Client: Which surface of the target does my antibody Fv cover? The target is a pyridoxamine 5'-phosphate oxidase N-terminal domain-containing protein from Candidatus Wolfebacteria.

Target sequence: MNLTEKQKELLNRRKVVALATASKDADPQVTFVEINLVEDDDLVFTDNQMTTARNNILENGKVVLMAFEQDYGYCLKLFGTAQYHTGGERFEYVKHLADNEGFSPRAAVVITIEHVIEFS

Starting design: VH: QVQLLQSGAELVRPGSSVKISCKASGYDFTAAYIHWVKQRPGQGLEWIGQIFLFIGAVHYNGNFRDKATLTADKSSSTAYMHLSSLTSEDSAVYFCARQLVSRPYNFYWGQGTLVTVSA VL: DIQMTQSPASLSVSVGETVTITCRASENIDDALIWYQQKQGKSPQLLVYAASNLLDGVPSRFSGSGSGTQYSLKINSLQSEDFGSYYCQHAYDEPITFGAGTKLEIK

Here is the predicted structure of the unmutated complex.
Amino acid sequence: MNLTEKQKELLNRRKVVALATASKDADPQVTFVEINLVEDDDLVFTDNQMTTARNNILENGKVVLMAFEQDYGYCLKLFGTAQYHTGGERFEYVKHLADNEGFSPRAAVVITIEHVIEFS
Amino acid sequence: QVQLLQSGAELVRPGSSVKISCKASGYDFTAAYIHWVKQRPGQGLEWIGQIFLFIGAVHYNGNFRDKATLTADKSSSTAYMHLSSLTSEDSAVYFCARQLVSRPYNFYWGQGTLVTVSA
Amino acid sequence: DIQMTQSPASLSVSVGETVTITCRASENIDDALIWYQQKQGKSPQLLVYAASNLLDGVPSRFSGSGSGTQYSLKINSLQSEDFGSYYCQHAYDEPITFGAGTKLEIK
């Protein structure tokens, strides 16, 4: 599904989000990630060193992201499916990010957004 | 380009306090942790604590919980460490280091701040 | 907390020799290990991340290896600019901790 311009504006400005994943046994995990690219229906971030979250994504891909204004006056809960890319266009994109200079990313994580809940 | 510029050397008396600053530029200040690390002369690196700038959450090494207080000012992109009740054991170089949230190996170190506690 | 046991504490070696520095973690850190070089009076400089990946610009005579709890930094054909102190650090969990360091001195 396509993100609205207001939703994209928040995600482009408030790039650090909470990422929730779970194992197939429903063992939950939450971590913070930095969004590197916001598309109409996709989000992309770099993986260098995720552990449990990576294993969960590889196992089932189900994720929830939470983004919010600093004052919590506008929040997004983003439900989607994560894919782990070790090659291709999205991987090349993260490899060439200025913030990745000098490092070799392990993957690009691409999240296809399936639905969004807004709170204001 | 990333830059962490720490405040200058401090010469202080025992029992006093000092506040060290770490001014950041060249990256999203809130998308990172700031760590503080102590190094006494000729000694190794000792982790003091971290502040997660996105939410302002702080985590301390237990040995420093009553010694150090970590804060930050987002408007000036500056992290601070306050050291209290100084003794000669607090004489050291103190580093700030930035760790990116989603790239946890991406550390960038400040130049260090020398604190000398002398009667 | 995860303890990092680094050895040796010091080495006295000649230019051209090969050295190995080891770091043992008290529990599995799943390759979340960083190696630093620190020159006298300078900040630590990152050499190796994720146990085995060289930061761009680090000479290929440096290499990192290991897995689980056991890790090594190897310097082949040591050069005069390689003398200084070396530290391991884990980035697996909070708090981050460091090895005690290895001083590498010219013989």

Consultant: It covers a hydrophobic patch of V16, F32 and F68, the acidic E34 and D99, and loops around Q49 and F103. Binder residues carry H: or L: for the heavy or light chain, target residues have no prefix, and numbering is sequential along each chain. All structures and outcomes here come from computation, with nothing measured.

Client: Does H:F54Q make the binder stick better?

Consultant: No, predicted binding is worse. In CDR-H2, H:F54 rests against R14, V16, F32 and F68, whereas the glutamine variant cannot be placed reliably. A polar amide is probably a poor substitute for a ring on this largely greasy patch.

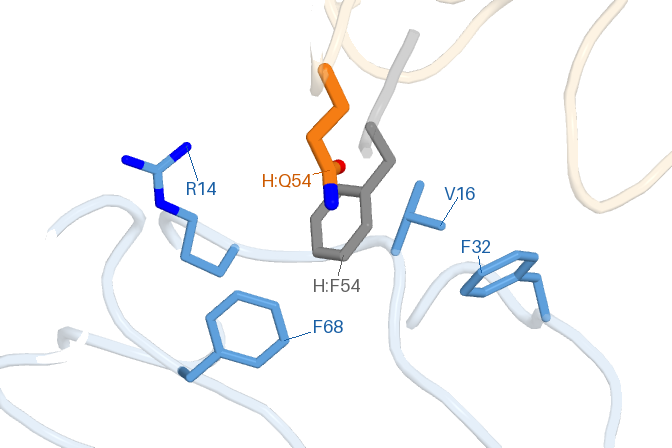
H:F54Q beside R14, V16, F32 and F68, with the old side chain gray, the new one orange and target residues blue. These views use one predicted model apiece and draw its polar contacts as dashes; the discussion ignores those that don't recur across predictions.

Client: How would you rate L:Y49K?

Consultant: Very harmful, by prediction. This framework tyrosine lies against F103 and hydrogen-bonds to the S104 backbone. The lysine variant has no dependable pose, but losing the ring and putting a charge beside F103 could explain the drop.

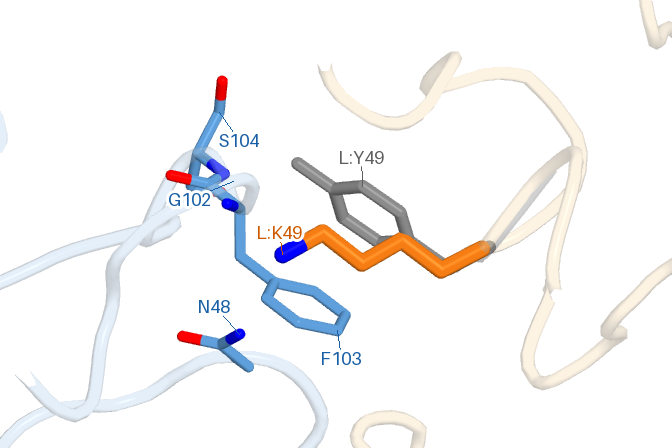
L:Y49K laid onto the earlier design's pose, near N48, G102, F103 and S104.

Client: Would an H:F52Y variant lose grip on the target?

Consultant: Yes, its modelled grip loosens greatly. H:F52 in CDR-H2 sits against F32, and with tyrosine the binding position becomes uncertain. The only addition is a hydroxyl, which may be crowded or lack a polar partner there.

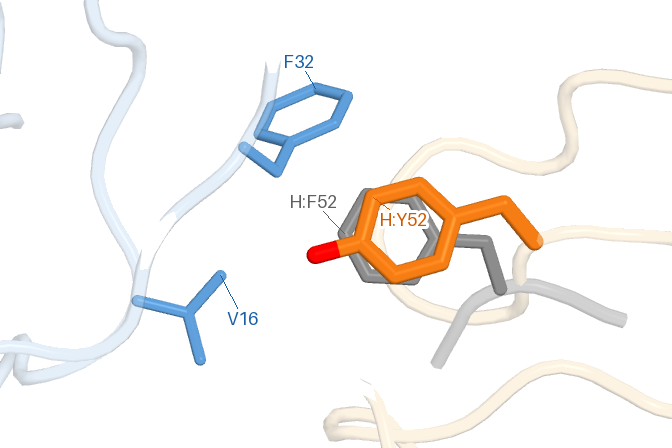
H:F52Y with V16 and F32.

Client: Tell me what L:N53K does to affinity.

Consultant: It raises predicted affinity. The CDR-L2 asparagine has no consistent contact, while the longer lysine just grazes S104. H:V101 also picks up contact with V16. Extra reach may help, though such a light touch is a thin explanation. The working design now carries L:N53K.

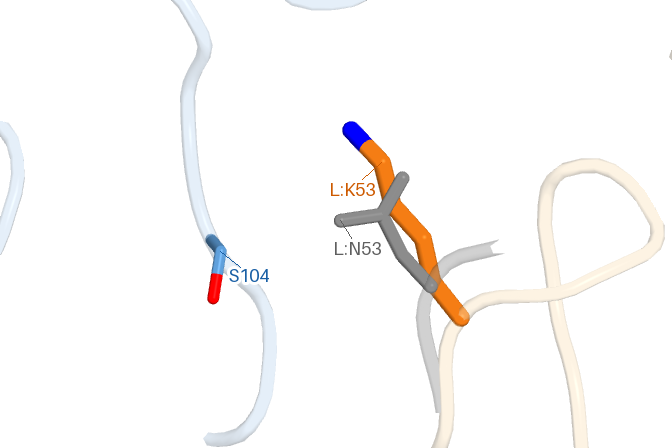
L:N53K with S104.

Client: Would H:N106S help or hurt the interaction?

Consultant: It is expected to hurt. In CDR-H3, H:N106 hydrogen-bonds to the D99 backbone and leans on F103. Serine keeps the F103 contact but loses the bond, probably because it is too short. H:S102 gains hydrogen bonds to E34 and N48, while H:Y105 loses one to Q49.

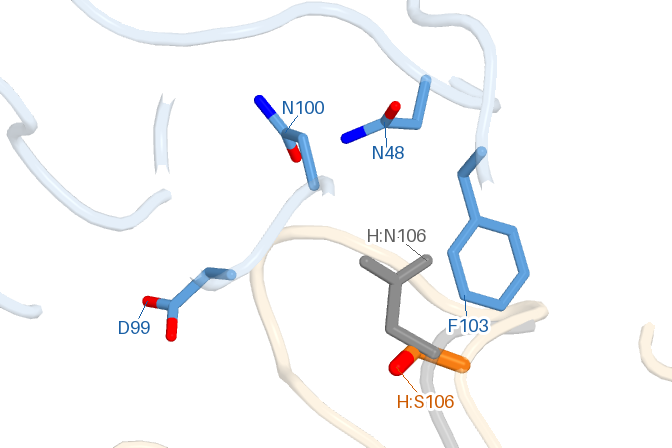
H:N106S among N48, D99, N100 and F103.

Client: Does H:N106V give tighter binding?

Consultant: No, computed binding is weaker. Valine also touches F103, but its side chain cannot hydrogen-bond. The pose shifts, and H:R103 loses its salt bridge to E34. Both replacements give up the bond to the D99 backbone, which suggests that it matters.

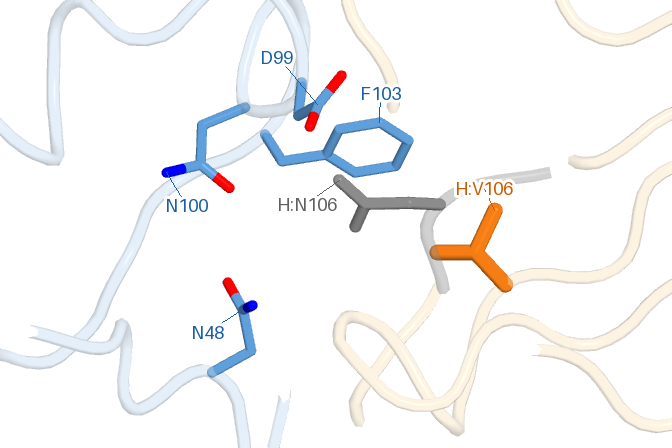
H:N106V among N48, D99, N100 and F103.

Client: What is your rating of L:Y49W?

Consultant: Most likely neutral, going by the prediction. Tryptophan keeps the F103 contact and adds one with N48, but drops the hydrogen bond to S104. The broader ring may roughly repay that loss. The working design keeps tyrosine.

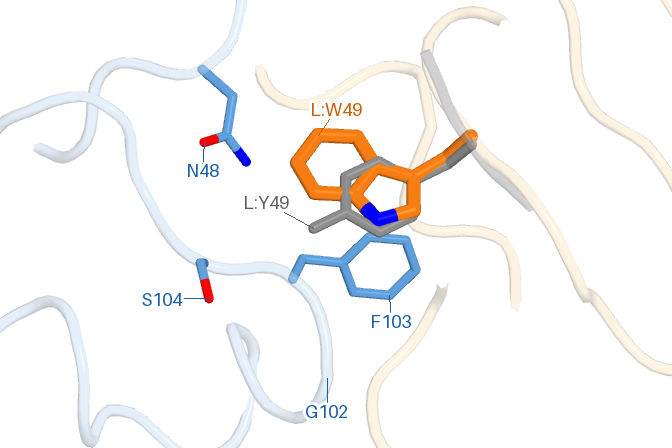
L:Y49W near N48, G102, F103 and S104.

Client: Would H:R98P loosen the binder's hold?

Consultant: No, the predicted hold stays about the same. This arginine at the base of CDR-H3 only brushes D99, and proline makes no lasting contact. The pose moves, so H:I55 meets F32 and H:S102 hydrogen-bonds to E34, while the salt bridge from H:R103 to E34 disappears. These changes may offset one another, and the mutation is not kept.

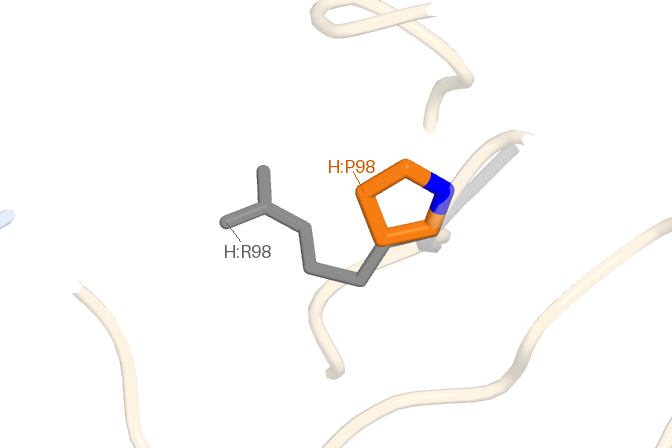
H:R98P with the old binder laid onto the new pose and no target residue close enough to draw.

Client: What does H:V58I do to affinity?

Consultant: It raises it in the model. Neither side chain at this CDR-H2 position makes steady contact with the target, so the effect is presumably indirect. Like-charge pairings of H:D28 with E34 and H:K74 with R14 disappear, but they also vanish with H:N106V and H:R98P without a net benefit, so the contacts leave the cause open. H:V58I joins the working design.

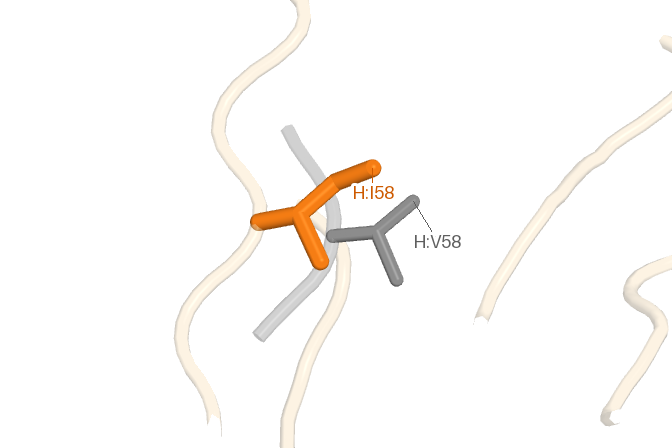
H:V58I, with no target residue close enough to draw.

Client: Is H:R103N a help or a hindrance?

Consultant: A large help, as predicted. The CDR-H3 arginine forms a salt bridge with E34, touches T46 and hydrogen-bonds to N100. Asparagine gives up E34 and T46, keeps the N100 bond, and adds contact with N48 and a hydrogen bond to the D99 backbone. Elsewhere, H:I55 meets F68, H:L100 meets D99, and H:S102 trades V33 for E34. A compact amide seems to fit this polar site better than a long charged chain. The working design takes H:R103N.

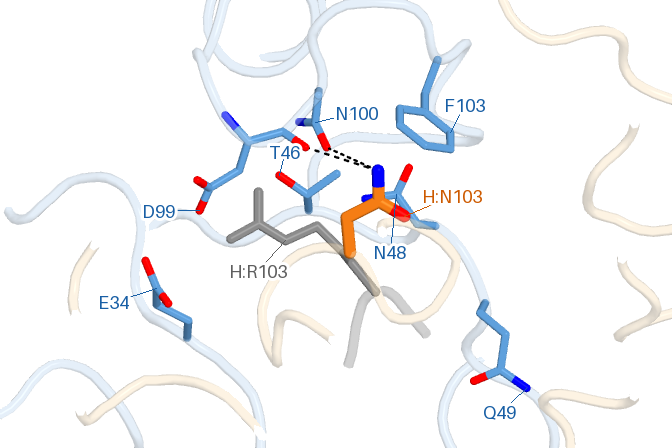
H:R103N among E34, T46, N48, Q49, D99, N100 and F103.

Client: On this working design, does L:Y49W improve binding?

Consultant: No, here it makes predicted binding worse. Tryptophan touches F103 and S104 but again lacks tyrosine's hydrogen bond, and this time it gains no N48 contact. L:K53, which by now hydrogen-bonds to the S104 backbone, loses that bond too. A mutation's cost can evidently depend on the rest of the design, so tyrosine stays.

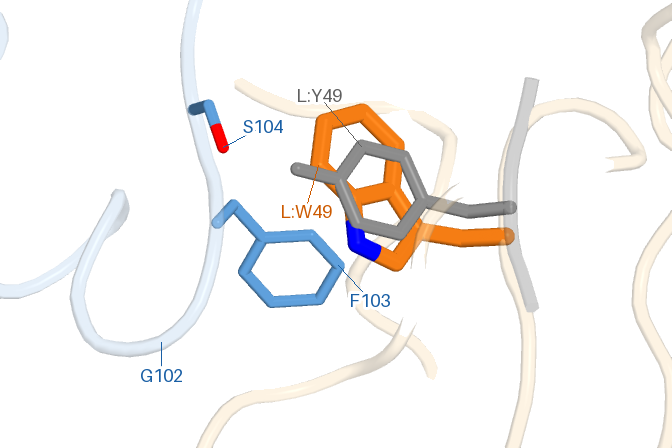
L:Y49W near G102, F103 and S104.

Client: How do you rate H:P104Q?

Consultant: Most likely harmful, according to the model. The CDR-H3 proline rests on Q49. Glutamine keeps that contact, reaches N48 and hydrogen-bonds to the Q49 backbone. H:N103 and L:D30 gain bonds as well, although L:A91 loses its backbone bond to Q49. The added contacts do not account for the result, and proline's rigidity may be what the loop misses.

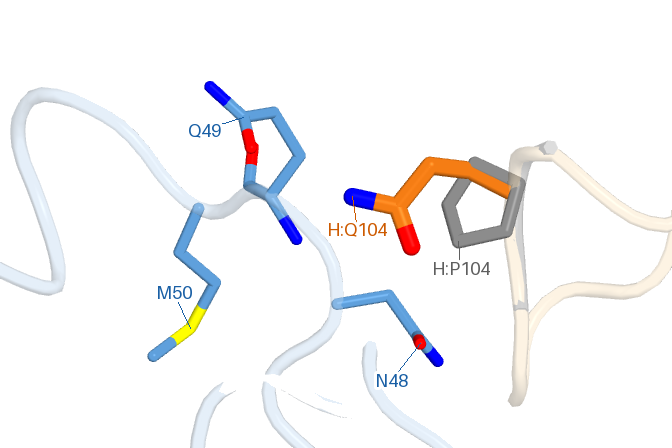
H:P104Q beside N48, Q49 and M50.

Client: Would the binder lose grip with H:V101I?

Consultant: No, the computed grip is about unchanged. In CDR-H3, valine touches V16, F32 and V33. Isoleucine retains V16 and V33 but not F32, and H:Y105 slips off N48. Either branched hydrophobic side chain seems acceptable, and the working design keeps valine.

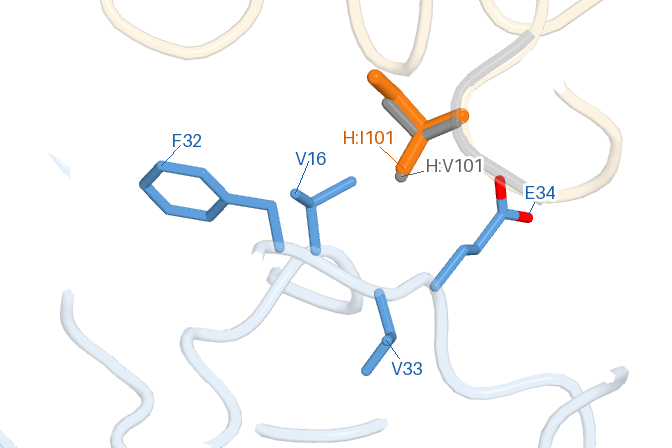
H:V101I with V16, F32, V33 and E34.

Client: Tell me how L:Y49L affects affinity.

Consultant: It lowers the expected affinity. Leucine still touches F103 but cannot hydrogen-bond to S104. L:K53 loses its own S104 bond, and L:L55 and L:D56 let go of G102. Tyrosine's ring and hydroxyl together appear to hold this target loop against CDR-L2, which hydrophobic bulk alone does less well.

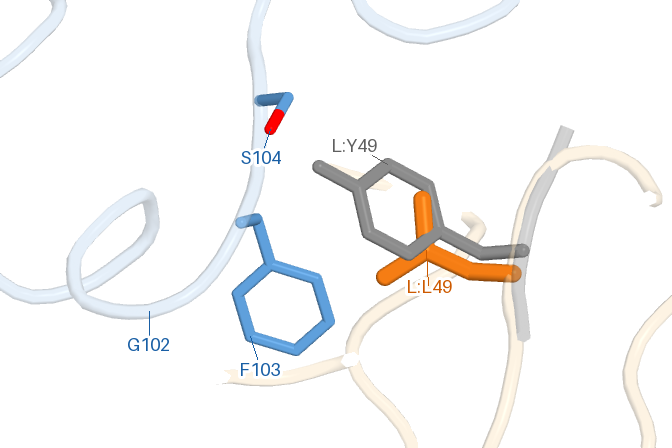
L:Y49L near G102, F103 and S104.

Client: Does H:Y105E help or hurt?

Consultant: It is predicted to hurt badly. This CDR-H3 tyrosine spans N48, Q49 and F103, while glutamate reaches only Q49. H:S102 also loses contact with D99, and L:A91 its bond to Q49. The ring probably links the two target loops, and a negative charge may be unwelcome on a surface that includes E34 and D99.

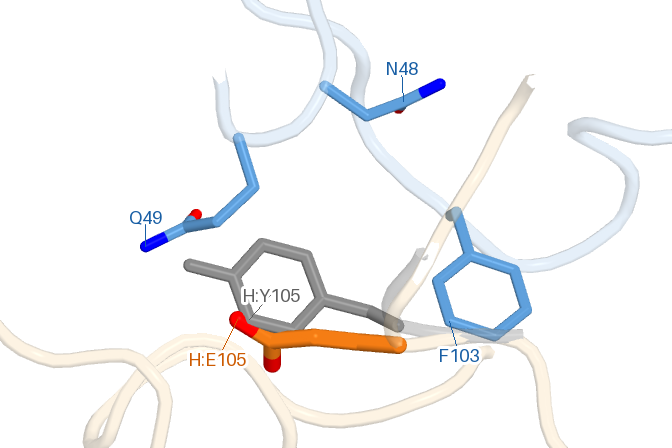
H:Y105E with N48, Q49 and F103.

Client: Which design comes out best, and what does this target want from a binder?

Consultant: The best carries L:N53K+H:V58I+H:R103N. Its modelled interface is confident, and its predicted binding is far better than that of the starting design.

Final design: VH: QVQLLQSGAELVRPGSSVKISCKASGYDFTAAYIHWVKQRPGQGLEWIGQIFLFIGAIHYNGNFRDKATLTADKSSSTAYMHLSSLTSEDSAVYFCARQLVSNPYNFYWGQGTLVTVSA VL: DIQMTQSPASLSVSVGETVTITCRASENIDDALIWYQQKQGKSPQLLVYAASKLLDGVPSRFSGSGSGTQYSLKINSLQSEDFGSYYCQHAYDEPITFGAGTKLEIK

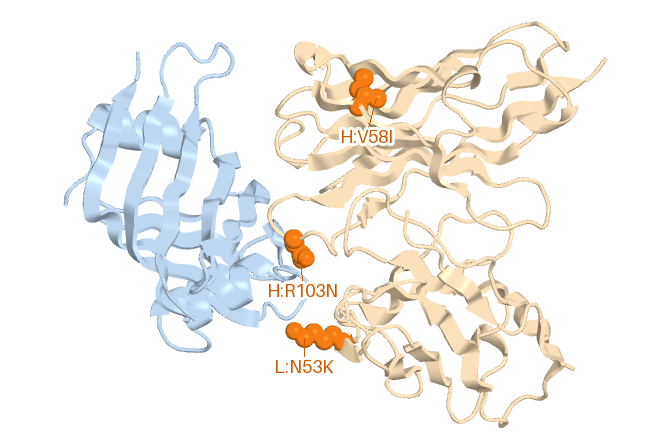
The whole final complex, with the target pale blue, the binder pale orange and side chains that differ from the start as orange spheres.

Consultant: The predictions favor phenylalanine at H:52 and H:54 over the patch of V16, F32 and F68, with valine or isoleucine at H:101. Around D99 they favor asparagine at H:103 and H:106, each bonding to the target's backbone. Near Q49 and F103 they favor proline at H:104 and tyrosine at H:105. The loop from G102 to S104 is best served by tyrosine at L:49 with lysine at L:53, and isoleucine at H:58 appears to help indirectly.

They argue against adding polar groups at H:52 or H:54, swapping either interface tyrosine for a charged residue, and giving up the hydrogen bonds from H:N106 and L:Y49. They also caution against preserving a salt bridge or adding contacts for their own sake, since fit seems to matter more on this surface.